# Shaping a nanobody against FabG

The target is bacterial 3-oxoacyl-[acyl-carrier-protein] reductase, FabG: MTTANKTALVTGASRGIGRAIAERLARDGFTVVVNYAGNKASADETVLAIKNNGGNAVAIQADVSSESDVTRLFAEAKAIHNQLDVVVHSAGIMPMVKITPAGLAEFDKIISTNLRGAFMVLANAAESLQEGGRIIALSTSVIAKSFPAYGPYIASKAGVEGLVHVLANELRGRNITVNAVAPGPTGTDLFPER

The starting binder is a 115-residue nanobody (VHH): QVQLVESGGGLVQAGGSLRLSCAASGFTVRNYYMAWYRQAPGKEREWVAAIENNKGTTKYADSVKGRFTISRDNAKNTVYLQMNSLKPEDTAVYYCYVLSLEQYWGQGTQVTVSA

The two are predicted to dock like this:
Amino acid sequence: MTTANKTALVTGASRGIGRAIAERLARDGFTVVVNYAGNKASADETVLAIKNNGGNAVAIQADVSSESDVTRLFAEAKAIHNQLDVVVHSAGIMPMVKITPAGLAEFDKIISTNLRGAFMVLANAAESLQEGGRIIALSTSVIAKSFPAYGPYIASKAGVEGLVHVLANELRGRNITVNAVAPGPTGTDLFPER
Amino acid sequence: QVQLVESGGGLVQAGGSLRLSCAASGFTVRNYYMAWYRQAPGKEREWVAAIENNKGTTKYADSVKGRFTISRDNAKNTVYLQMNSLKPEDTAVYYCYVLSLEQYWGQGTQVTVSA
Repeated sequence: MTTANKTALVTGASRGIGRAIAERLARDGFTVVVNYAGNKASADETVLAIKNNGGNAVAIQADVSSESDVTRLFAEAKAIHNQLDVVVHSAGIMPMVKITPAGLAEFDKIISTNLRGAFMVLANAAESLQEGGRIIALSTSVIAKSFPAYGPYIASKAGVEGLVHVLANELRGRNITVNAVAPGPTGTDLFPER
Repeated sequence: QVQLVESGGGLVQAGGSLRLSCAASGFTVRNYYMAWYRQAPGKEREWVAAIENNKGTTKYADSVKGRFTISRDNAKNTVYLQMNSLKPEDTAVYYCYVLSLEQYWGQGTQVTVSA
């Protein structure tokens, strides 16, 4: 399979695991859309790192909790090569919130970004991807741990896994795969050695 | 050399209309995603409307949907923003934008909507 003129979108790609995924996809020959919400300088660093290694990337600002931002993000990502081949949903937040009445505002923020945002990204990906495309949503191994103050985060990621499983079935027959992946400490288990 | 030159801004009363133009050179507008953004004083630049490459599908921010129309004239290599039912909240510098592997911006045109 050739990756020439193929496009990958990585949400939340300015740093951390999202940046590592973006850099790996660029090494594999994809033109990478580096999505970021608020930190343009970090996103520009990711793009520069990719270009310095001979890859292609562009940074596109979008807040995944915003429906209009997500619509624009996918339109722009697809416009790069008139196709979109891979979507990796890495954007998310993890503020520590205990389950008390006082935590409701932070709960709403986590759900809006992590779960509603994932729904919007997954839905747009399903509509936008080429046959043979791949959708990967980052989950967490913390779901099984029940750590204090992780309640809203765990709930959001369990919800994402539910959405992924359903979407995989809805796309059956379109040759598009949908997976939820809990990355290891290094993130290398998302992209096998070549 | 990519250039984008906006024009058509000005002062208009609330409820009025303006048509912005973005004359492009160095590329063919039909082949690229083109958009309008705006920036009010002290605020971040915000996306307003876009026209997609080739088929020309249009998309709009919720704040302008139903009032603004983006279009293009491929013969003149120009993109337009028709702005109707203008509100004071629409006061901003309006920027033309083209996306390729690079992002290009025009210098902007001022739109001021008086109450």

The site centres on a FabG helix running from Ser68 to Ile80 and a neighbouring strand carrying Val58, Ala59 and Ile60. Along the helix, charged Arg72 and Glu76 lie beside nonpolar Ala75, Ala79 and Ile80. Residues are numbered sequentially along each chain, without an antibody numbering scheme.

All structures and binding effects here are computed predictions, not experimental findings.

## CDR3 between helix and strand

Step 1. Does the L99I variant bind FabG better or worse than the starting design?

Prediction: Better; modelled binding improves, and L99I is kept. In CDR3, Leu99 rests against the target's Glu76 and Ile80, whereas Ile99 meets Ile60 and Ile80, bridging strand and helix. The binder's Tyr97 also gains packing and a hydrogen bond with target Glu76. Isoleucine branches closer to the backbone, which may suit this nonpolar gap.

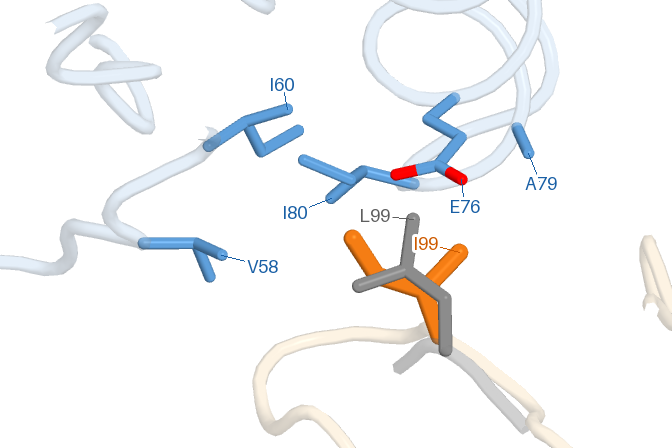
L99I, with the old side chain in gray, the new one in orange, and target residues including Ile60, Glu76 and Ile80 in blue. Dashes in these pictures mark polar contacts in a single prediction; the text goes by what most predictions agree on, which may be fewer bonds.

Step 2. Briefly, what does I99Y do to binding?

Prediction: It greatly impairs computed binding, so Ile99 stays. Isoleucine fits against target Ile60 and Ile80, but the tyrosine variant cannot be placed reliably on FabG. A space that accepts leucine or isoleucine is probably too tight for a ring with a polar tip.

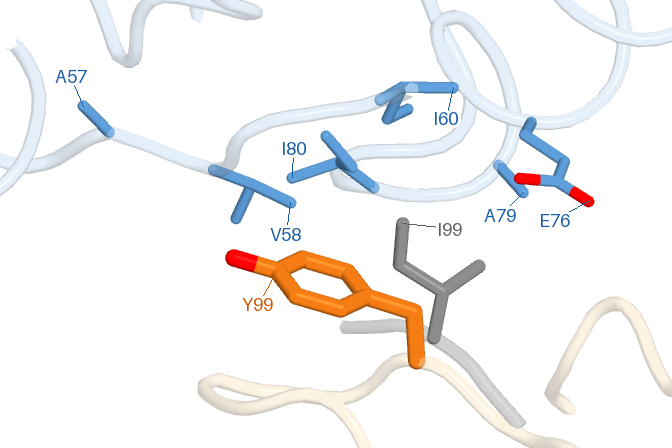
I99Y laid onto the earlier design's pose, near target Val58, Ile60, Glu76 and Ile80.

Step 3. Does Y97D give FabG a stronger partner than the best design so far?

Prediction: No, a far weaker one is expected, and Tyr97 is retained. This CDR3 tyrosine lies against target Glu76 and hydrogen-bonds to it; with aspartate, no dependable complex emerges. The change removes a hydrogen-bond donor and would plausibly bring two negative charges together.

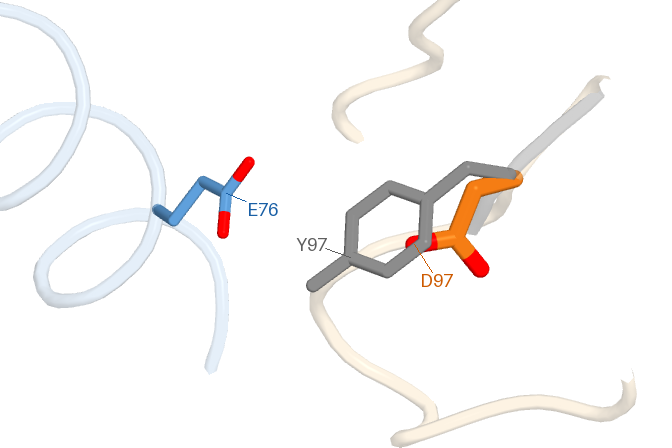
Y97D superimposed on the earlier design's pose, beside target Glu76.

## The helix face around Ala75 and Glu76

Step 4. Were the binder to carry Y33W, how would it fare?

Prediction: Likely far worse than the best design so far, so the change is dropped. Tyr33 in CDR1 covers the target's Ala75, Glu76 and Ala79, while the tryptophan variant finds no convincing position. Alanines let a partner approach a helix closely, perhaps leaving too little room for a double ring.

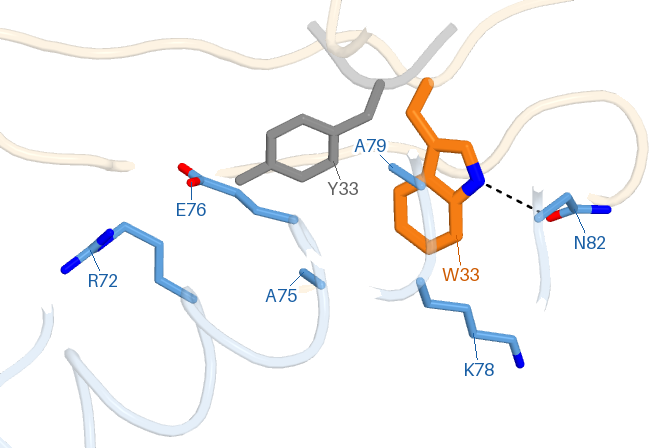
Y33W with target residues including Ala75, Glu76 and Ala79.

Step 5. Does the Y33F variant bind better or worse than the best design so far?

Prediction: Better; predicted binding improves, and Y33F is carried forward. Phe33 touches the same target residues as tyrosine: Ala75, Glu76 and Ala79. Elsewhere, binder Trp47 picks up target Ser68, and binder Glu52 and Lys59 settle against target Ala75. Removing the hydroxyl may spare the cost of burying a polar group against alanines.

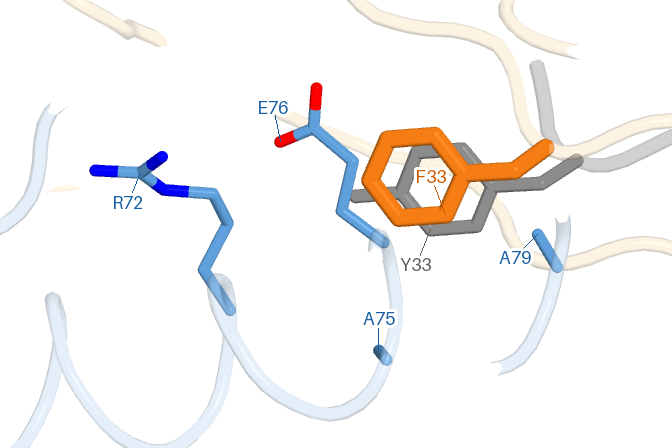
Y33F facing target Arg72, Ala75, Glu76 and Ala79.

Step 6. What is the effect of F33R on binding?

Prediction: It severely impairs modelled binding, and Phe33 remains. The ring's fit over target Ala75, Glu76 and Ala79 gives way to an uncertain placement. Although arginine could in principle pair with Glu76, this patch seems to prefer a compact, uncharged ring.

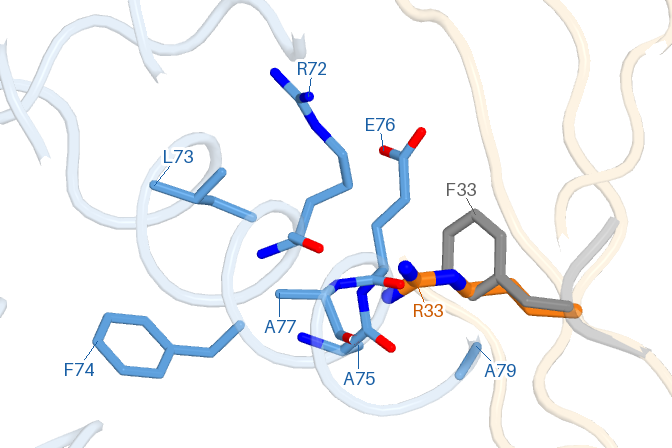
F33R overlaid on the earlier design's pose, near target Arg72, Ala75, Glu76 and Ala79.

Step 7. Would Y97N make the nanobody a stronger partner for FabG?

Prediction: No, a much weaker one in the model, so it is set aside. Tyr97's packing and hydrogen bond with target Glu76 are exchanged for no clear binding mode. Asparagine is neutral and can donate hydrogen bonds, which suggests that reach or ring surface matters here, beyond avoiding a negative charge.

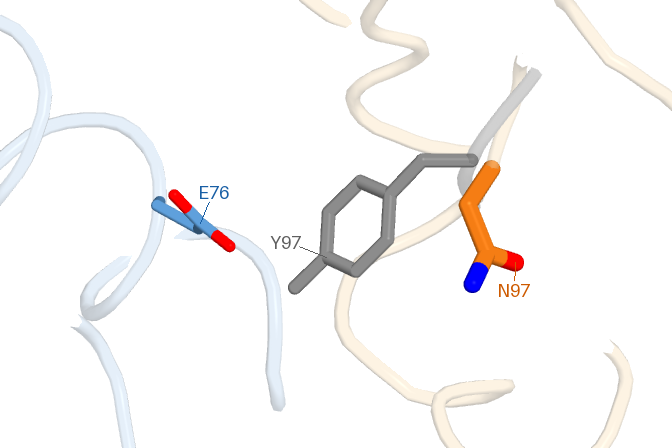
Y97N laid onto the earlier design's pose, next to target Glu76.

## CDR2 and the start of the helix

Step 8. How would a binder carrying E52F compare with the best design so far?

Prediction: Likely far worse, and Glu52 stays. Glutamate at this CDR2 position touches target Ala75, and phenylalanine reaches Thr71 as well. However, binder Lys59 leaves Ala75, and hydrogen bonds vanish from binder Asn53 to target Asn82 and from binder Gln103 to the target's Ala59 backbone. The ring may gain its local contact by displacing the rest of the interface.

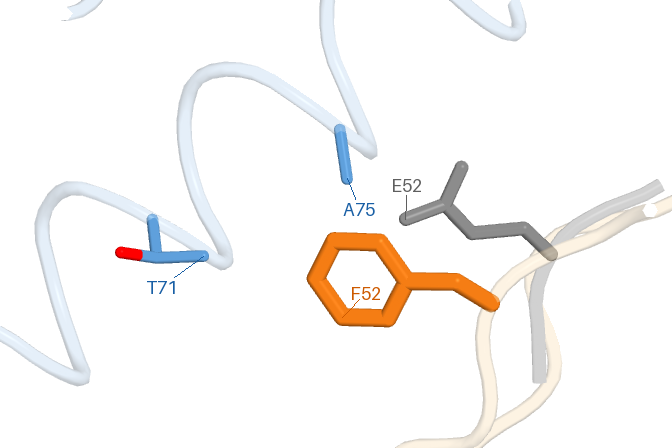
E52F beside target Thr71 and Ala75.

Step 9. Consider the K59N variant. Does it bind better or worse?

Prediction: Better; computed binding improves, and K59N joins L99I and Y33F. Lys59 in CDR2 lies along target Thr71 and Ala75, while Asn59 hydrogen-bonds to the target's Ser68 backbone. Some binder contacts in the preceding model disappear: Phe33 with target Ala79, Ile99 with target Glu76, and Asn53's hydrogen bond to target Asn82. The new bond, perhaps with less positive charge near target Arg72, appears to outweigh them.

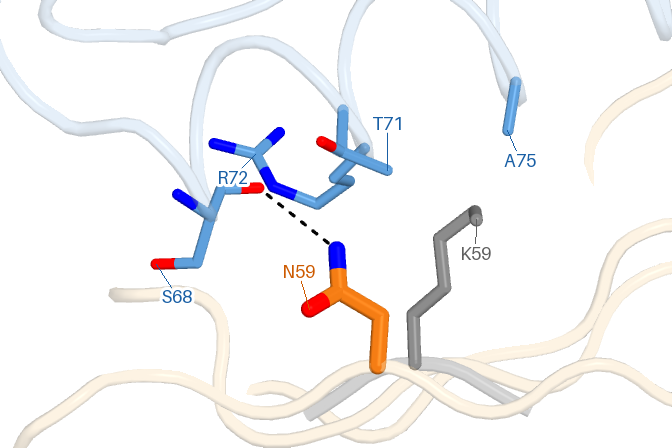
K59N with target Ser68, Thr71, Arg72 and Ala75.

## The loops along the helix

Step 10. What do F33Y and S100Y together do to binding?

Prediction: They sharply impair predicted binding, and neither is kept. Beforehand, Phe33 sits on target Ala75 and Glu76, and Ser100 in CDR3 only grazes target Ala79 and Ile80. Afterwards, the binder has no trustworthy placement. Earlier designs tolerate Tyr33, so crowding by Tyr100 is a reasonable suspicion, but the pair does not isolate it.

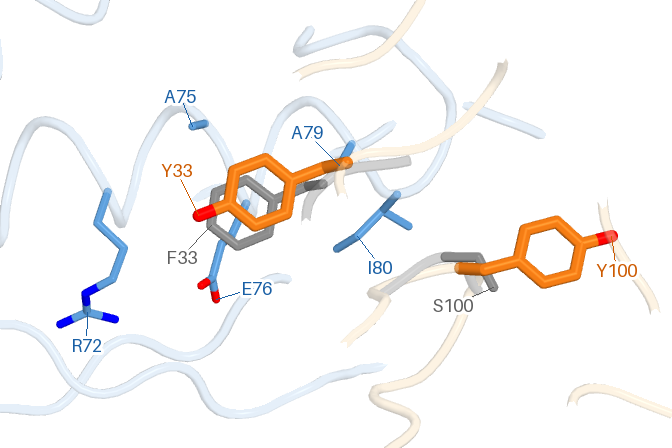
F33Y and S100Y with target Arg72, Ala75, Glu76, Ala79 and Ile80.

Step 11. Does Y97R offer FabG a stronger partner?

Prediction: No, a far weaker one is predicted, and tyrosine stays. Tyr97 both touches and hydrogen-bonds to target Glu76, whereas the arginine variant yields no well-defined complex. An opposite charge on a flexible chain apparently cannot replace a hydroxyl held on a rigid ring.

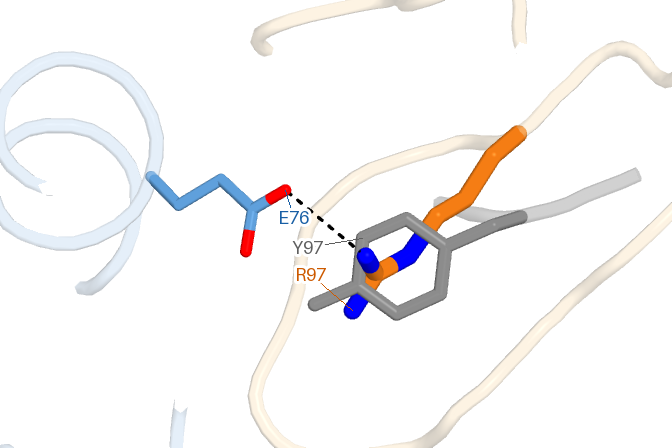
Y97R beside target Glu76.

Step 12. Were the binder to carry Y97L, how would it fare?

Prediction: Likely far worse than the best design so far, which stands. Leucine offers nonpolar surface but cannot reproduce tyrosine's hydrogen bond to target Glu76, and the binder's position becomes uncertain. Taken with aspartate, asparagine and arginine, this suggests that ring and hydroxyl work together.

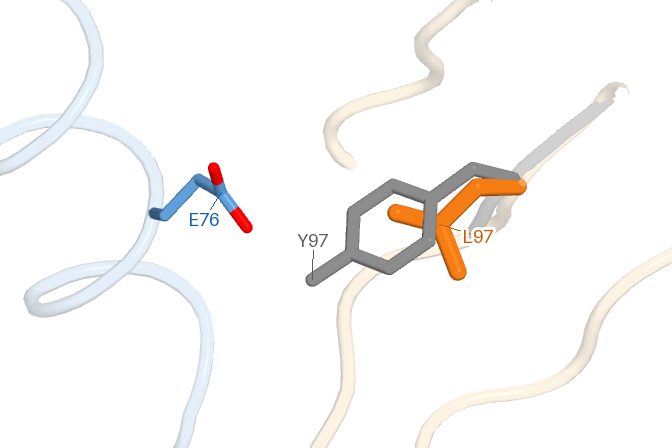
Y97L superimposed on the earlier design's pose, near target Glu76.

Step 13. Does a variant with E52Q and N59D bind better or worse?

Prediction: Much worse; modelled binding drops, and both changes are discarded. Gln52 keeps glutamate's contact with target Ala75. Asp59 loses asparagine's hydrogen bond to the target's Ser68 backbone and merely brushes Ser68, Thr71 and Arg72. Aspartate's lack of a side-chain donor could explain the drop, though neither change is tested alone.

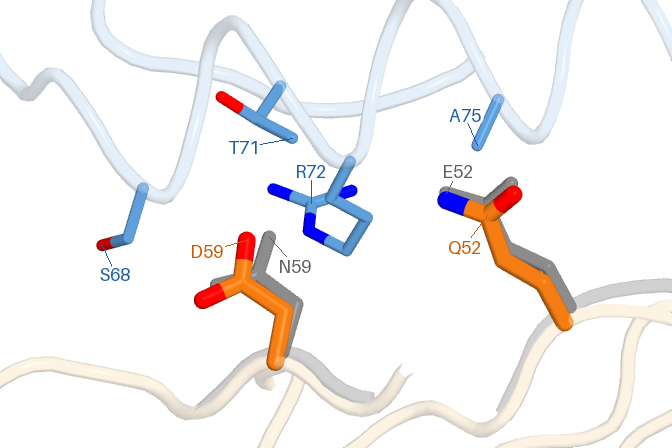
E52Q and N59D with target Ser68, Thr71, Arg72 and Ala75.

## CDR3 beside Ile80 and His81

Step 14. In brief, how does L101I affect binding?

Prediction: It has no appreciable computed effect and is not adopted. Leucine and isoleucine at this CDR3 position both lean on target His81. Unlike position 99, this spot seems indifferent to where the side chain branches.

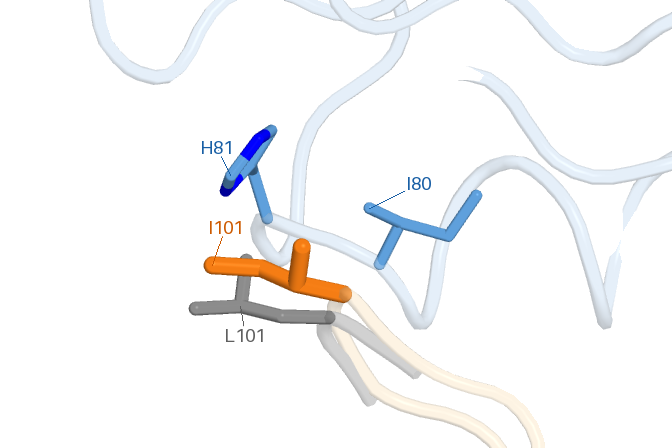
L101I near target Ile80 and His81.

Step 15. Do S100M and L101A give FabG a stronger partner than the best design so far?

Prediction: Yes, a stronger partner is expected, and both are kept. Met100, like serine, only skims target Ala79 and Ile80. Ala101 trades leucine's packing on target His81 for faint contact with Val58, Ile80 and His81, while binder Ile99 regains target Glu76. The loop may sit more comfortably, but these contacts do not fully explain the gain, and neither change can be credited alone.

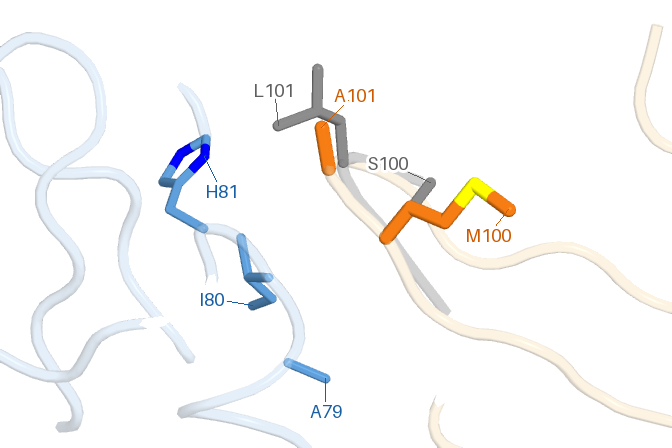
S100M and L101A with target Ala79, Ile80 and His81.

## The whole interface

The best design overall carries Y33F, K59N, L99I, S100M and L101A: QVQLVESGGGLVQAGGSLRLSCAASGFTVRNYFMAWYRQAPGKEREWVAAIENNKGTTNYADSVKGRFTISRDNAKNTVYLQMNSLKPEDTAVYYCYVIMAEQYWGQGTQVTVSA

It is predicted to bind far better than the starting nanobody, and its interface is modelled with confidence.

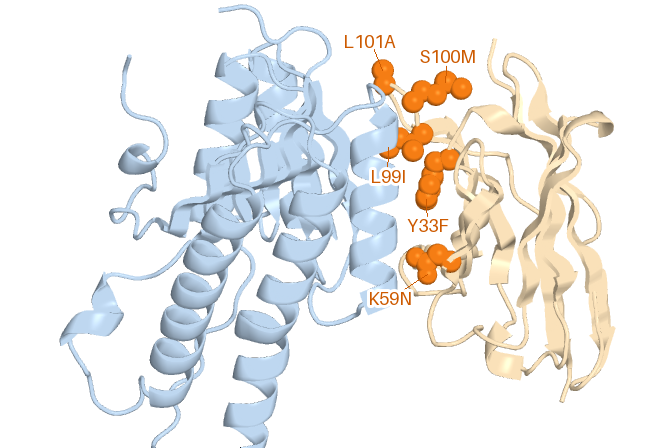
The final complex, with FabG in pale blue, the nanobody in pale orange, and side chains that differ from the start as orange spheres.

The predictions favor a binder built around target Glu76, with hydrogen bonds from binder Tyr97 and Tyr37 and packing from Phe33 and Ile99. Among the residues tried, they prefer tyrosine at binder position 97, a single nonpolar ring at 33, isoleucine at 99, and a neutral amide at 59 to meet the target's Ser68 backbone. Met100 and Ala101 are favored as a pair.

Around this core, binder Glu52 rests on target Ala75. Positions never varied also take part: binder Trp47 covers target Ser68 and Arg72, binder Glu44 touches target Lys40, and binder Gln103 engages the target strand at Val58 and Ala59.

The predictions argue against bulky rings at binder positions 52 and 99, tryptophan or arginine at 33, and every tested replacement of Tyr97. They also disfavor F33Y with S100Y, and E52Q with N59D. Even beside acidic Glu76, this surface appears to reward well-fitted, neutral side chains over added positive charge.